# Tuning a minibinder against a UspA domain

The target is a UspA domain-containing protein from Paracoccaceae, and the sequence shown may be just one domain of it.

Target sequence: MYSKIIVPVALGGTGVGRGLVERARALLDRGGAIVLVHVMEPLPPYLAATLPREQLAGRRRDVLRKLESLGAGAGKVSVDYDIREGNAPSKILAAAQDHAADLILIGSHVPGFSDYFLGSTAARVVRHAQCSVLVER

Starting binder, 71 residues: SKLEKRVKKEVKKVAKENDLEKSKKLLQKVAVIYLNLIENPESEEVSKLARRMFKIYDDFYKKVKELEASQ

Folding the sequences together gives this model.
């Protein structure tokens, strides 16, 4: 059982995220917490300058709304939200350290037809984490 | 994908017209499509599409800047 579980979430396909949240609940100590982490893709400045202002301004808010929707499925479990921007493995590892997490629960990110390949984010997290990592298949 | 083919076709069409305002408007539309793809990465196929869409955006951005400089 774990006391603080980092759950990195890609915001497409909420079904994958719900499965990760359900798994985290099963592994969590009584009184423990889940931290839902999303790492936003950085936008090159010249592309960001092309976007309508309202879409750029709402970007973080839209992410939080999606995370809160996933966290609502955790029932009585304490859920925190952490939104970062940058290199996904680096920011996930930093979040685990900042929250003093004892588990990172990450999807294999093997979309499509092949289950033999570990996604590059998960592979880098497994390689560099200073706490336990569970890769959900 | 149907989306990628449609965007490429429209970019080629508008680029040939040498109309700066039409080109800027389409460039913005492509940027919005890219943003939606990276914020909704439902599968690896969508993630790959996002990377290809960024390539389309970047190539078109350069052409729009060349057109802008020529006027």
């Amino acid at each position: 059982m774990y006391s603080k579980i980092i759950v990195p979430v890609a915001l497409g396909g909420t079904g994958v995220g719900r499965g990760l949240v359900e798994r985290a609940r099963a592994l969590l100590d009584r009184g423990g917490a889940i931290v839902l982490v999303h790492v936003m893709e950085p936008l090159p400045p010249y592309l960001a300058a092309t976007l309508p202002r309202e879409q750029l301004a709402g970007r973080r808010r839209d992410v939080l709304r999606k995370l809160e929707s996933l966290g609502a499925g955790a029932g009585k479990v304490s859920v925190d939200y952490d939104i970062r921007e940058g290199n996904a493995p680096s920011k996930i590892l930093a979040a685990a350290q900042d929250h003093a997490a004892d588990l990172i629960l990450i999807g294999s990110h093997v979309p499509g037809f092949s289950d033999y390949f570990l996604g590059s984010t998960a592979a880098r997290v497994v390689r560099h984490a200073q706490c336990s990592v569970l890769v959900e298949r | 994908s149907k989306l990628e083919k449609r965007v490429k076709k429209e970019v080629k069409k508008v680029a040939k017209e040498n109309d700066l305002e039409k080109s800027k408007k389409l460039l913005q539309k492509v940027a919005v499509i890219y943003l939606n793809l990276i914020e909704n990465p439902e599968s690896e196929e969508v993630s790959k599409l996002a990377r290809r869409m960024f390539k389309i955006y970047d190539d078109f951005y350069k052409k729009v800047k060349e057109l802008e400089a020529s006027q």

The site includes a largely hydrophobic helical stretch, target Y46, L47 and T50, flanked by the loop residues L43, P44, L51 and P52. Nearby, the target presents the basic side chains of R59 and K66 and a loop running through A10, L11 and G12. The binder meets this surface with helices 2 and 3 and the loop between them.

All structures and binding effects here are computed, not measured. Each mutant is made from, and compared with, the parent sequence, meaning the best design so far. Replacements always refer to the binder.

## Mutant 1: Q28V and Y57S

Binder Q28 hydrogen-bonds to the backbone of target T50, while binder Y57 lies against target Y46, L47 and T50, hydrogen-bonding to the first and last. The double mutant is predicted to underperform the parent sequence by a wide margin. No reliable pose emerges, and either replacement could be responsible.

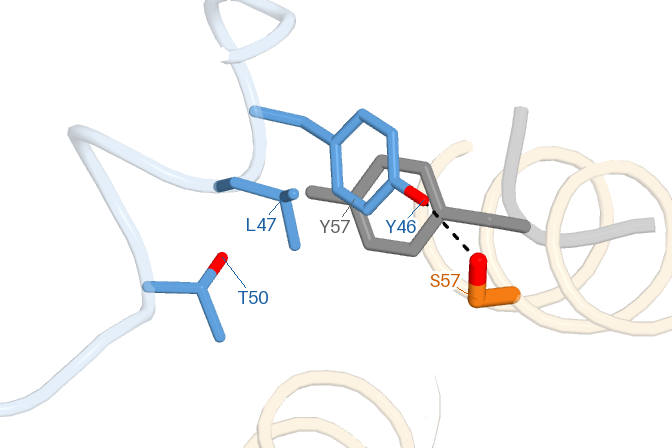
Y57S beside target Y46, L47 and T50, with the old side chain gray, the new one orange and target residues blue. These views use one predicted model apiece and draw its polar contacts as dashes; the text follows the consensus of the predictions, so the two can differ.

## Mutant 2: Q28K and P41E

Binder Q28 touches target T50 and P52, and binder P41 rests on target A10. The prediction suggests little change in affinity, and neither replacement is kept. Lysine retains only the P52 contact, and glutamate grazes the target loop. The glutamine's hydrogen bond may be dispensable.

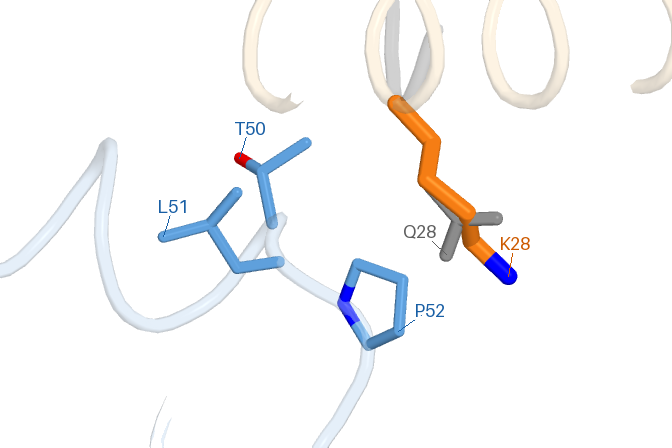
Q28K with target T50, L51 and P52.

## Mutant 3: L27A and Y57M

Binder L27 and Y57 both contact target T50, and the tyrosine also covers target Y46 and L47. Predicted affinity is far lower, with no dependable pose. Alanine has little reach, and methionine lacks a ring and hydroxyl, so both could loosen this patch.

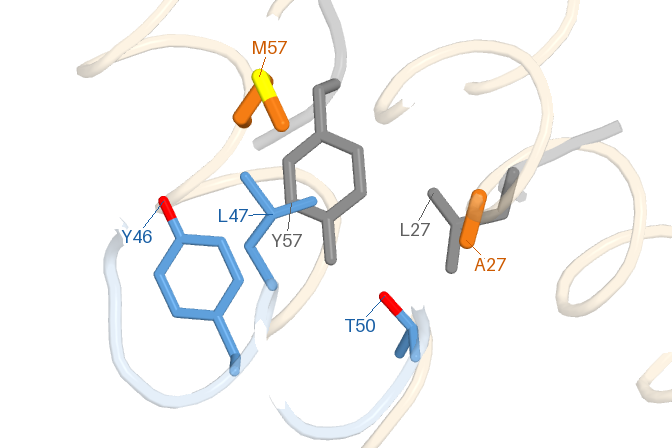
Y57M and L27A with target Y46, L47 and T50.

## Mutant 4: Y34E and Y61L

Binder Y34 sits against target L47, and binder Y61 against target Y46. Modelled binding is greatly diminished, and the binder's placement becomes uncertain. A carboxylate beside leucine is plausibly costly, although losing the other aromatic ring may also matter.

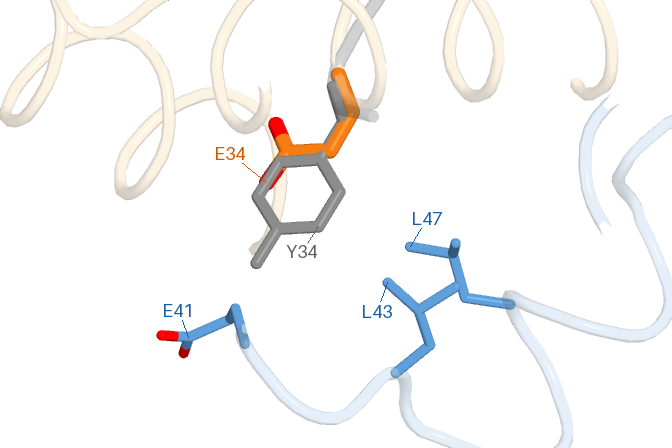
Y34E laid onto the parent's pose, with target E41, L43 and L47.

## Mutant 5: Q28E and E39D

Binder Q28 contacts target T50 and P52, and binder E39 forms a salt bridge with target R59. Together the replacements strengthen the predicted association, and this becomes the parent sequence. E28 keeps only the P52 contact, while D39 preserves the bridge and also packs against R59. The shorter acid may fit the arginine more snugly, but this pair alone cannot assign credit.

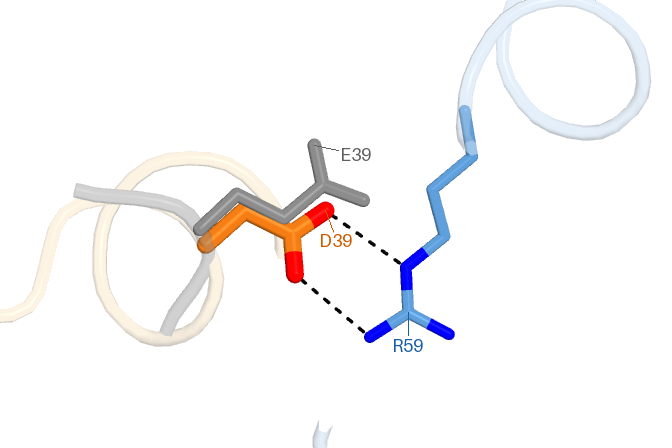
E39D with target R59.

## Mutant 6: L35I and Y61K

Binder L35 nestles among target L43, L51, Q55 and R59, and binder Y61 leans on target Y46. This mutant is expected to underperform the parent sequence badly. Isoleucine trades target Q55 for L47, lysine still reaches Y46, and binder V32 loses target P52. Branching near the backbone may shift the helix, and lysine may substitute poorly for a ring.

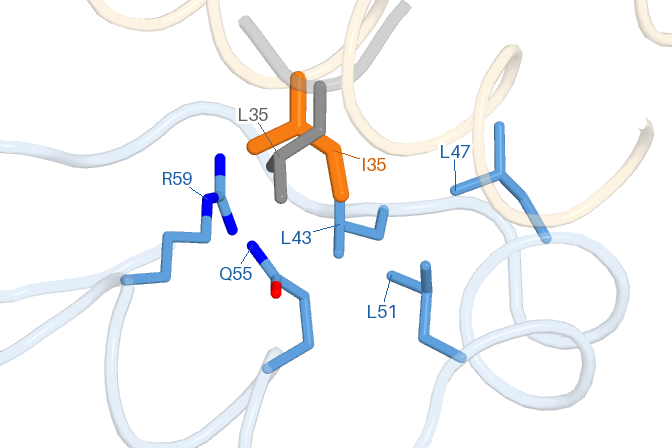
L35I with target L43, L47, L51, Q55 and R59.

## Mutant 7: P41E and E44L

Binder P41 now only brushes target A10 and G12, while binder E44 contacts target F113. The prediction points to an affinity gain, and both replacements are carried forward.

Binder L44 meets target V110. Binder E41 makes a backbone-to-backbone hydrogen bond with target L11, despite lying near the like-charged target E41, and binder E42 gains bonds to the backbone of target G12 and G13. Removing proline frees a backbone NH and leucine adds hydrophobic surface, so either may help seat the loop.

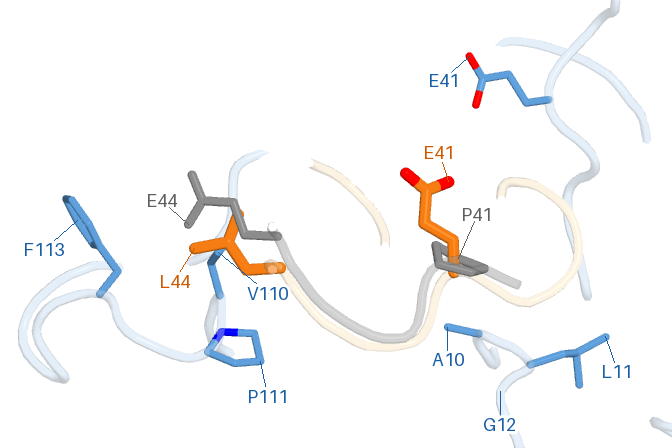
E44L and P41E with target A10, L11, G12, E41, V110 and F113.

## Mutant 8: N40Q

Binder N40 hydrogen-bonds to target K66. With glutamine, computed affinity is lower. Q40 loses that bond and only skims target L11 and G12, while binder E42 loses its bond to G12. The extra methylene probably carries the amide out of position.

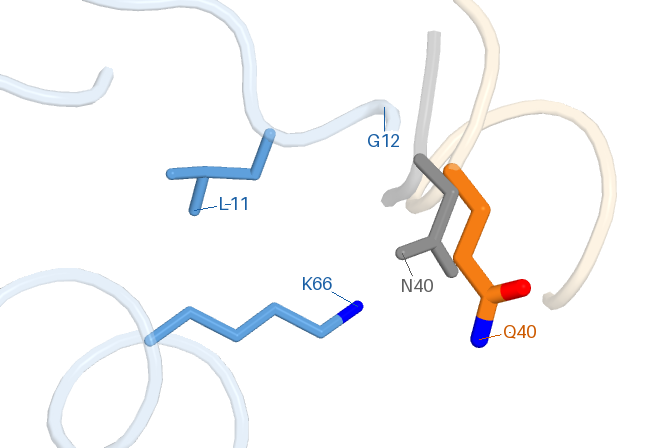
N40Q with target L11, G12 and K66.

## Mutant 9: Y34K and S43V

Binder Y34 contacts target L47, whereas binder S43 has no steady partner. Predicted binding is sharply diminished, leaving no trustworthy pose. As in mutant 4, a charge at position 34 accompanies a large loss. That suggests a need for hydrophobic packing, though neither mutant isolates the position.

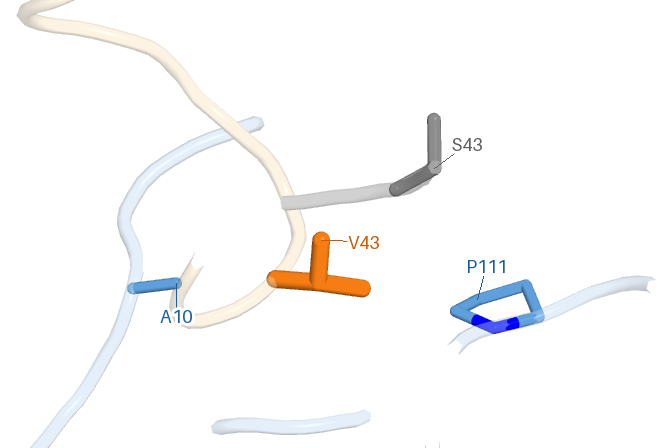
S43V laid onto the parent's pose, with target A10 and P111.

## Mutant 10: L49E

Binder L49, on helix 3, makes no consistent target contact. The replacement strengthens the modelled association and joins the parent sequence.

E49 has no steady partner either, so direct contact does not explain the gain. Elsewhere, binder D39 and E41 gain backbone hydrogen bonds to target K66 and G12, respectively, and binder L44 reaches target P8, while binder E42 loses its contacts with target A10 and G12. The effect may come through repositioning of the loop.

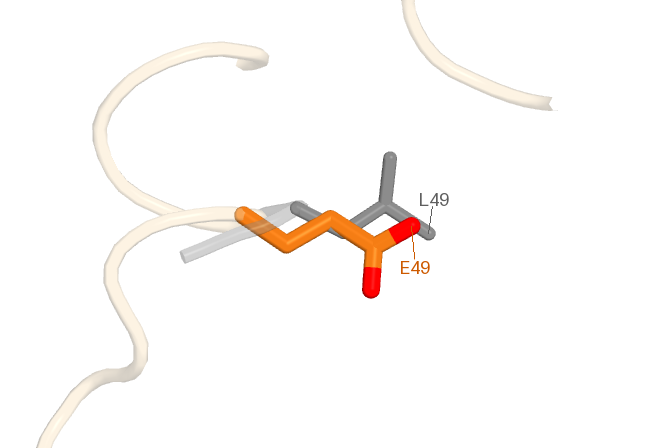
L49E, with no target residue close enough to draw.

## Mutant 11: Y57S

Binder Y57 covers target Y46, L47 and T50, hydrogen-bonding to T50 and the backbone of Y46. The serine mutant is predicted to fall far short of the parent sequence. S57 scarcely reaches Y46 and L47, and both bonds disappear. This single replacement isolates the tyrosine's importance: a hydroxyl apparently achieves little without the ring that positions it and supplies packing.

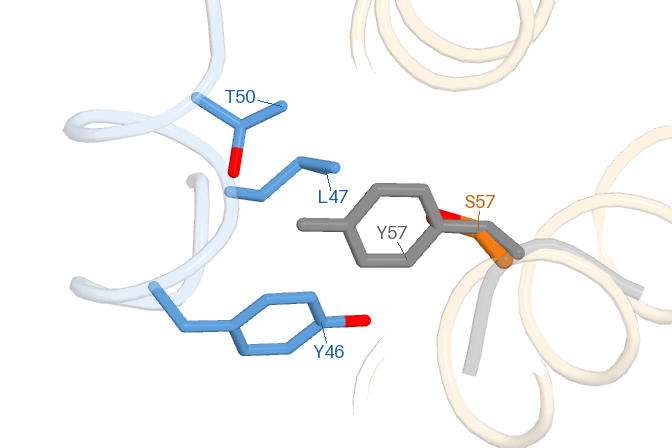
Y57S with target Y46, L47 and T50.

## Mutant 12: E45L

Binder E45 touches target V110 and G119 and hydrogen-bonds to target S120 and T121. The prediction indicates essentially unchanged affinity, so the parent sequence stands. Leucine keeps only the V110 contact. The glutamate's bonds may do little more than repay the cost of shedding water.

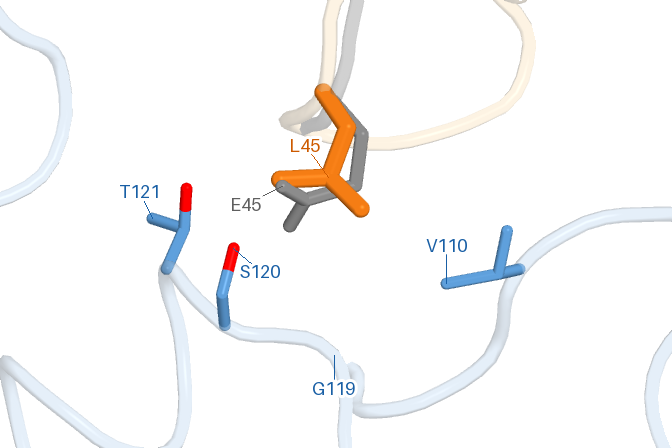
E45L with target V110, G119, S120 and T121.

## Mutant 13: S43T and L44M

Binder S43 lightly touches target A10 and H109 through P111, while binder L44 now sits among target P8, V9, A10, I106 and T121. Predicted affinity is similar, and neither replacement is kept. Threonine rests on P111, and methionine retains P8, I106 and T121, suggesting that this pocket accepts another hydrophobic shape.

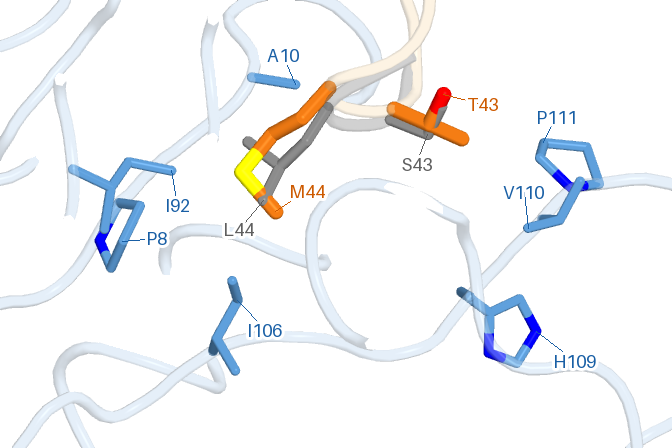
L44M and S43T with target P8, A10, I106, H109, V110 and P111.

## Mutant 14: E28Q

Binder E28 contacts target P52. Restoring glutamine leaves modelled binding preserved, and E28 stays. Q28 recovers its packing and hydrogen bond with target T50 to no evident benefit. This makes E39D the likelier source of the gain in mutant 5, although the background has since changed.

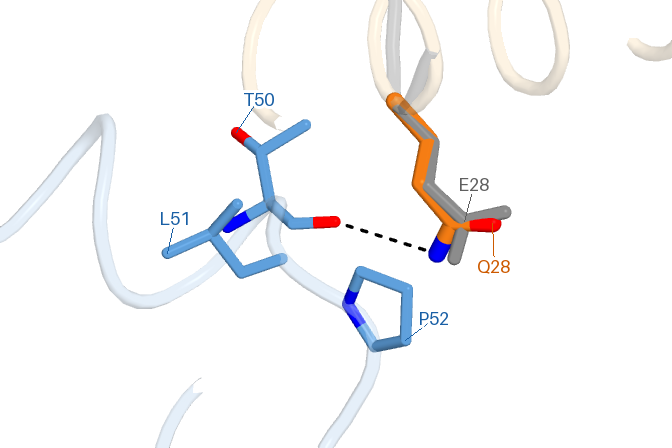
E28Q with target T50, L51 and P52.

## Mutant 15: L27P and E28F

Binder L27 and E28 lie against target T50 and P52, respectively. The pair greatly weakens the predicted association, and no convincing pose remains. Proline probably disrupts helix 2, because it cannot donate a backbone hydrogen bond, but the bulky phenylalanine may contribute.

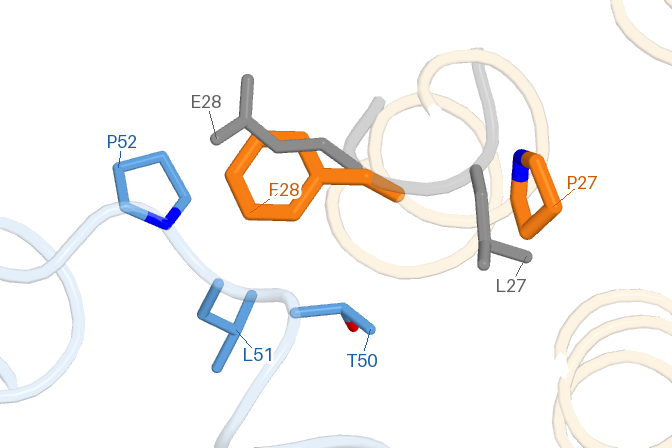
E28F and L27P laid onto the parent's pose, with target T50, L51 and P52.

## Mutant 16: E28Q and E45R

Binder E28 touches target P52, and binder E45 bonds to target S120 and T121. This mutant is predicted to match the parent sequence, which is retained. Glutamine again bonds to target T50, while arginine hardly contacts S120 and T121. Tolerance of a charge reversal suggests that position 45 contributes little.

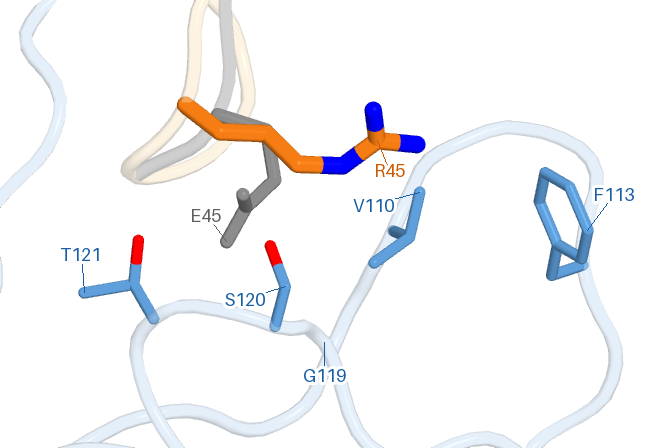
E45R with target V110, F113, G119, S120 and T121.

## Mutant 17: L44F and V46P

Binder L44 occupies the pocket around target P8 and I106, and binder V46 touches target E41. The prediction signals no real shift in affinity, and neither replacement is adopted. Phenylalanine keeps the pocket contacts except target A10, and proline still meets target E41. A loop probably accommodates proline more readily than a helix does.

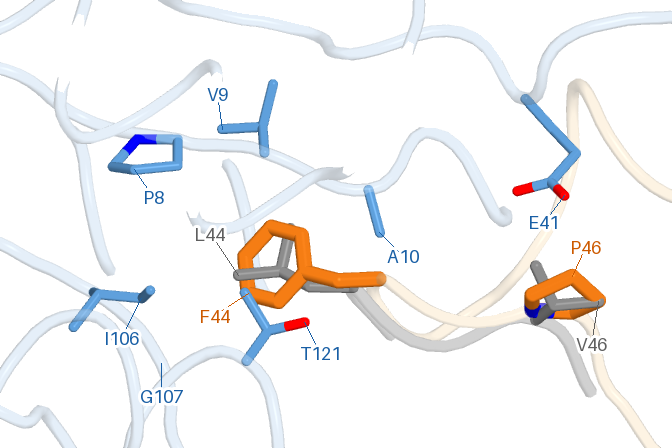
L44F and V46P with target P8, V9, A10, E41, I106 and T121.

## Mutant 18: A31R

Binder A31 tucks against target L47 and L51. With arginine, expected affinity is far lower. R31 adds hydrogen bonds to target T50, but binder E28 and V32 both lose target P52, and V32 also loses target Q55. The long side chain probably props the surfaces apart, costing more than its bonds return.

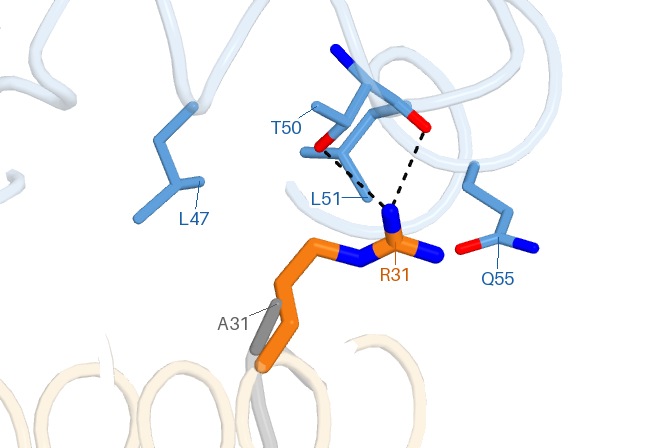
A31R with target L47, T50, L51 and Q55.

## Mutant 19: V46A

Binder V46 rests against target E41. Predicted binding is preserved, and the parent sequence is unchanged. Alanine makes no steady contact, while binder E45 gains a bond to the backbone of target S120. The valine's contact seems expendable.

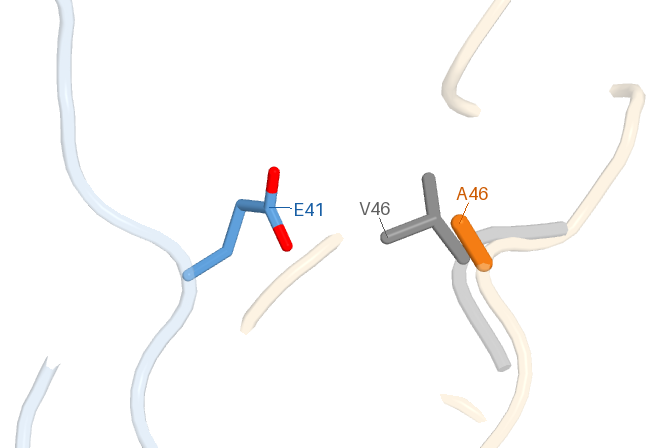
V46A with target E41.

## The resulting design and the target's preferences

The best design is mutant 10, which carries Q28E, E39D, P41E, E44L and L49E. It is predicted to bind far better than the starting design, with a confidently modelled interface.

Final sequence: SKLEKRVKKEVKKVAKENDLEKSKKLLEKVAVIYLNLIDNEESLEVSKEARRMFKIYDDFYKKVKELEASQ

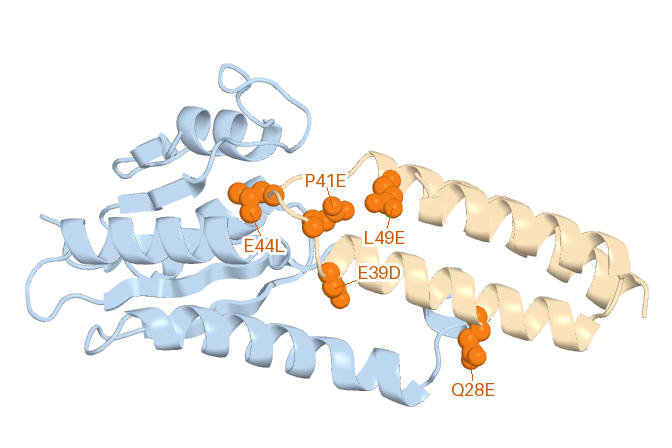
The final complex, with the target pale blue, the binder pale orange and side chains that differ from the start as orange spheres.

The predictions favor a close, largely hydrophobic fit around target Y46, L47, T50 and L51. The clearest evidence supports tyrosine at binder position 57, for packing and hydrogen bonds, and a small residue such as alanine at 31. Binder L27, Y34, L35 and Y61 also appear worth keeping, although each is tested only alongside another replacement.

Around the binder's loop, the predictions favor aspartate at 39 against target R59 and asparagine at 40 against target K66. They also favor glutamate at 41, whose backbone pairs with the target loop, combined with a hydrophobic residue at 44, where leucine, methionine and phenylalanine all seem acceptable. Glutamate at 49 helps for reasons that remain unclear. Binder positions 28, 43, 45 and 46 tolerate some variety.

The predictions argue against shrinking binder Y57, crowding position 31 or lengthening N40. Less directly, they warn against charges at 34 or 61, isoleucine at 35 and proline within helix 2. On this target, they favor preserving close packing over adding hydrogen bonds at its expense.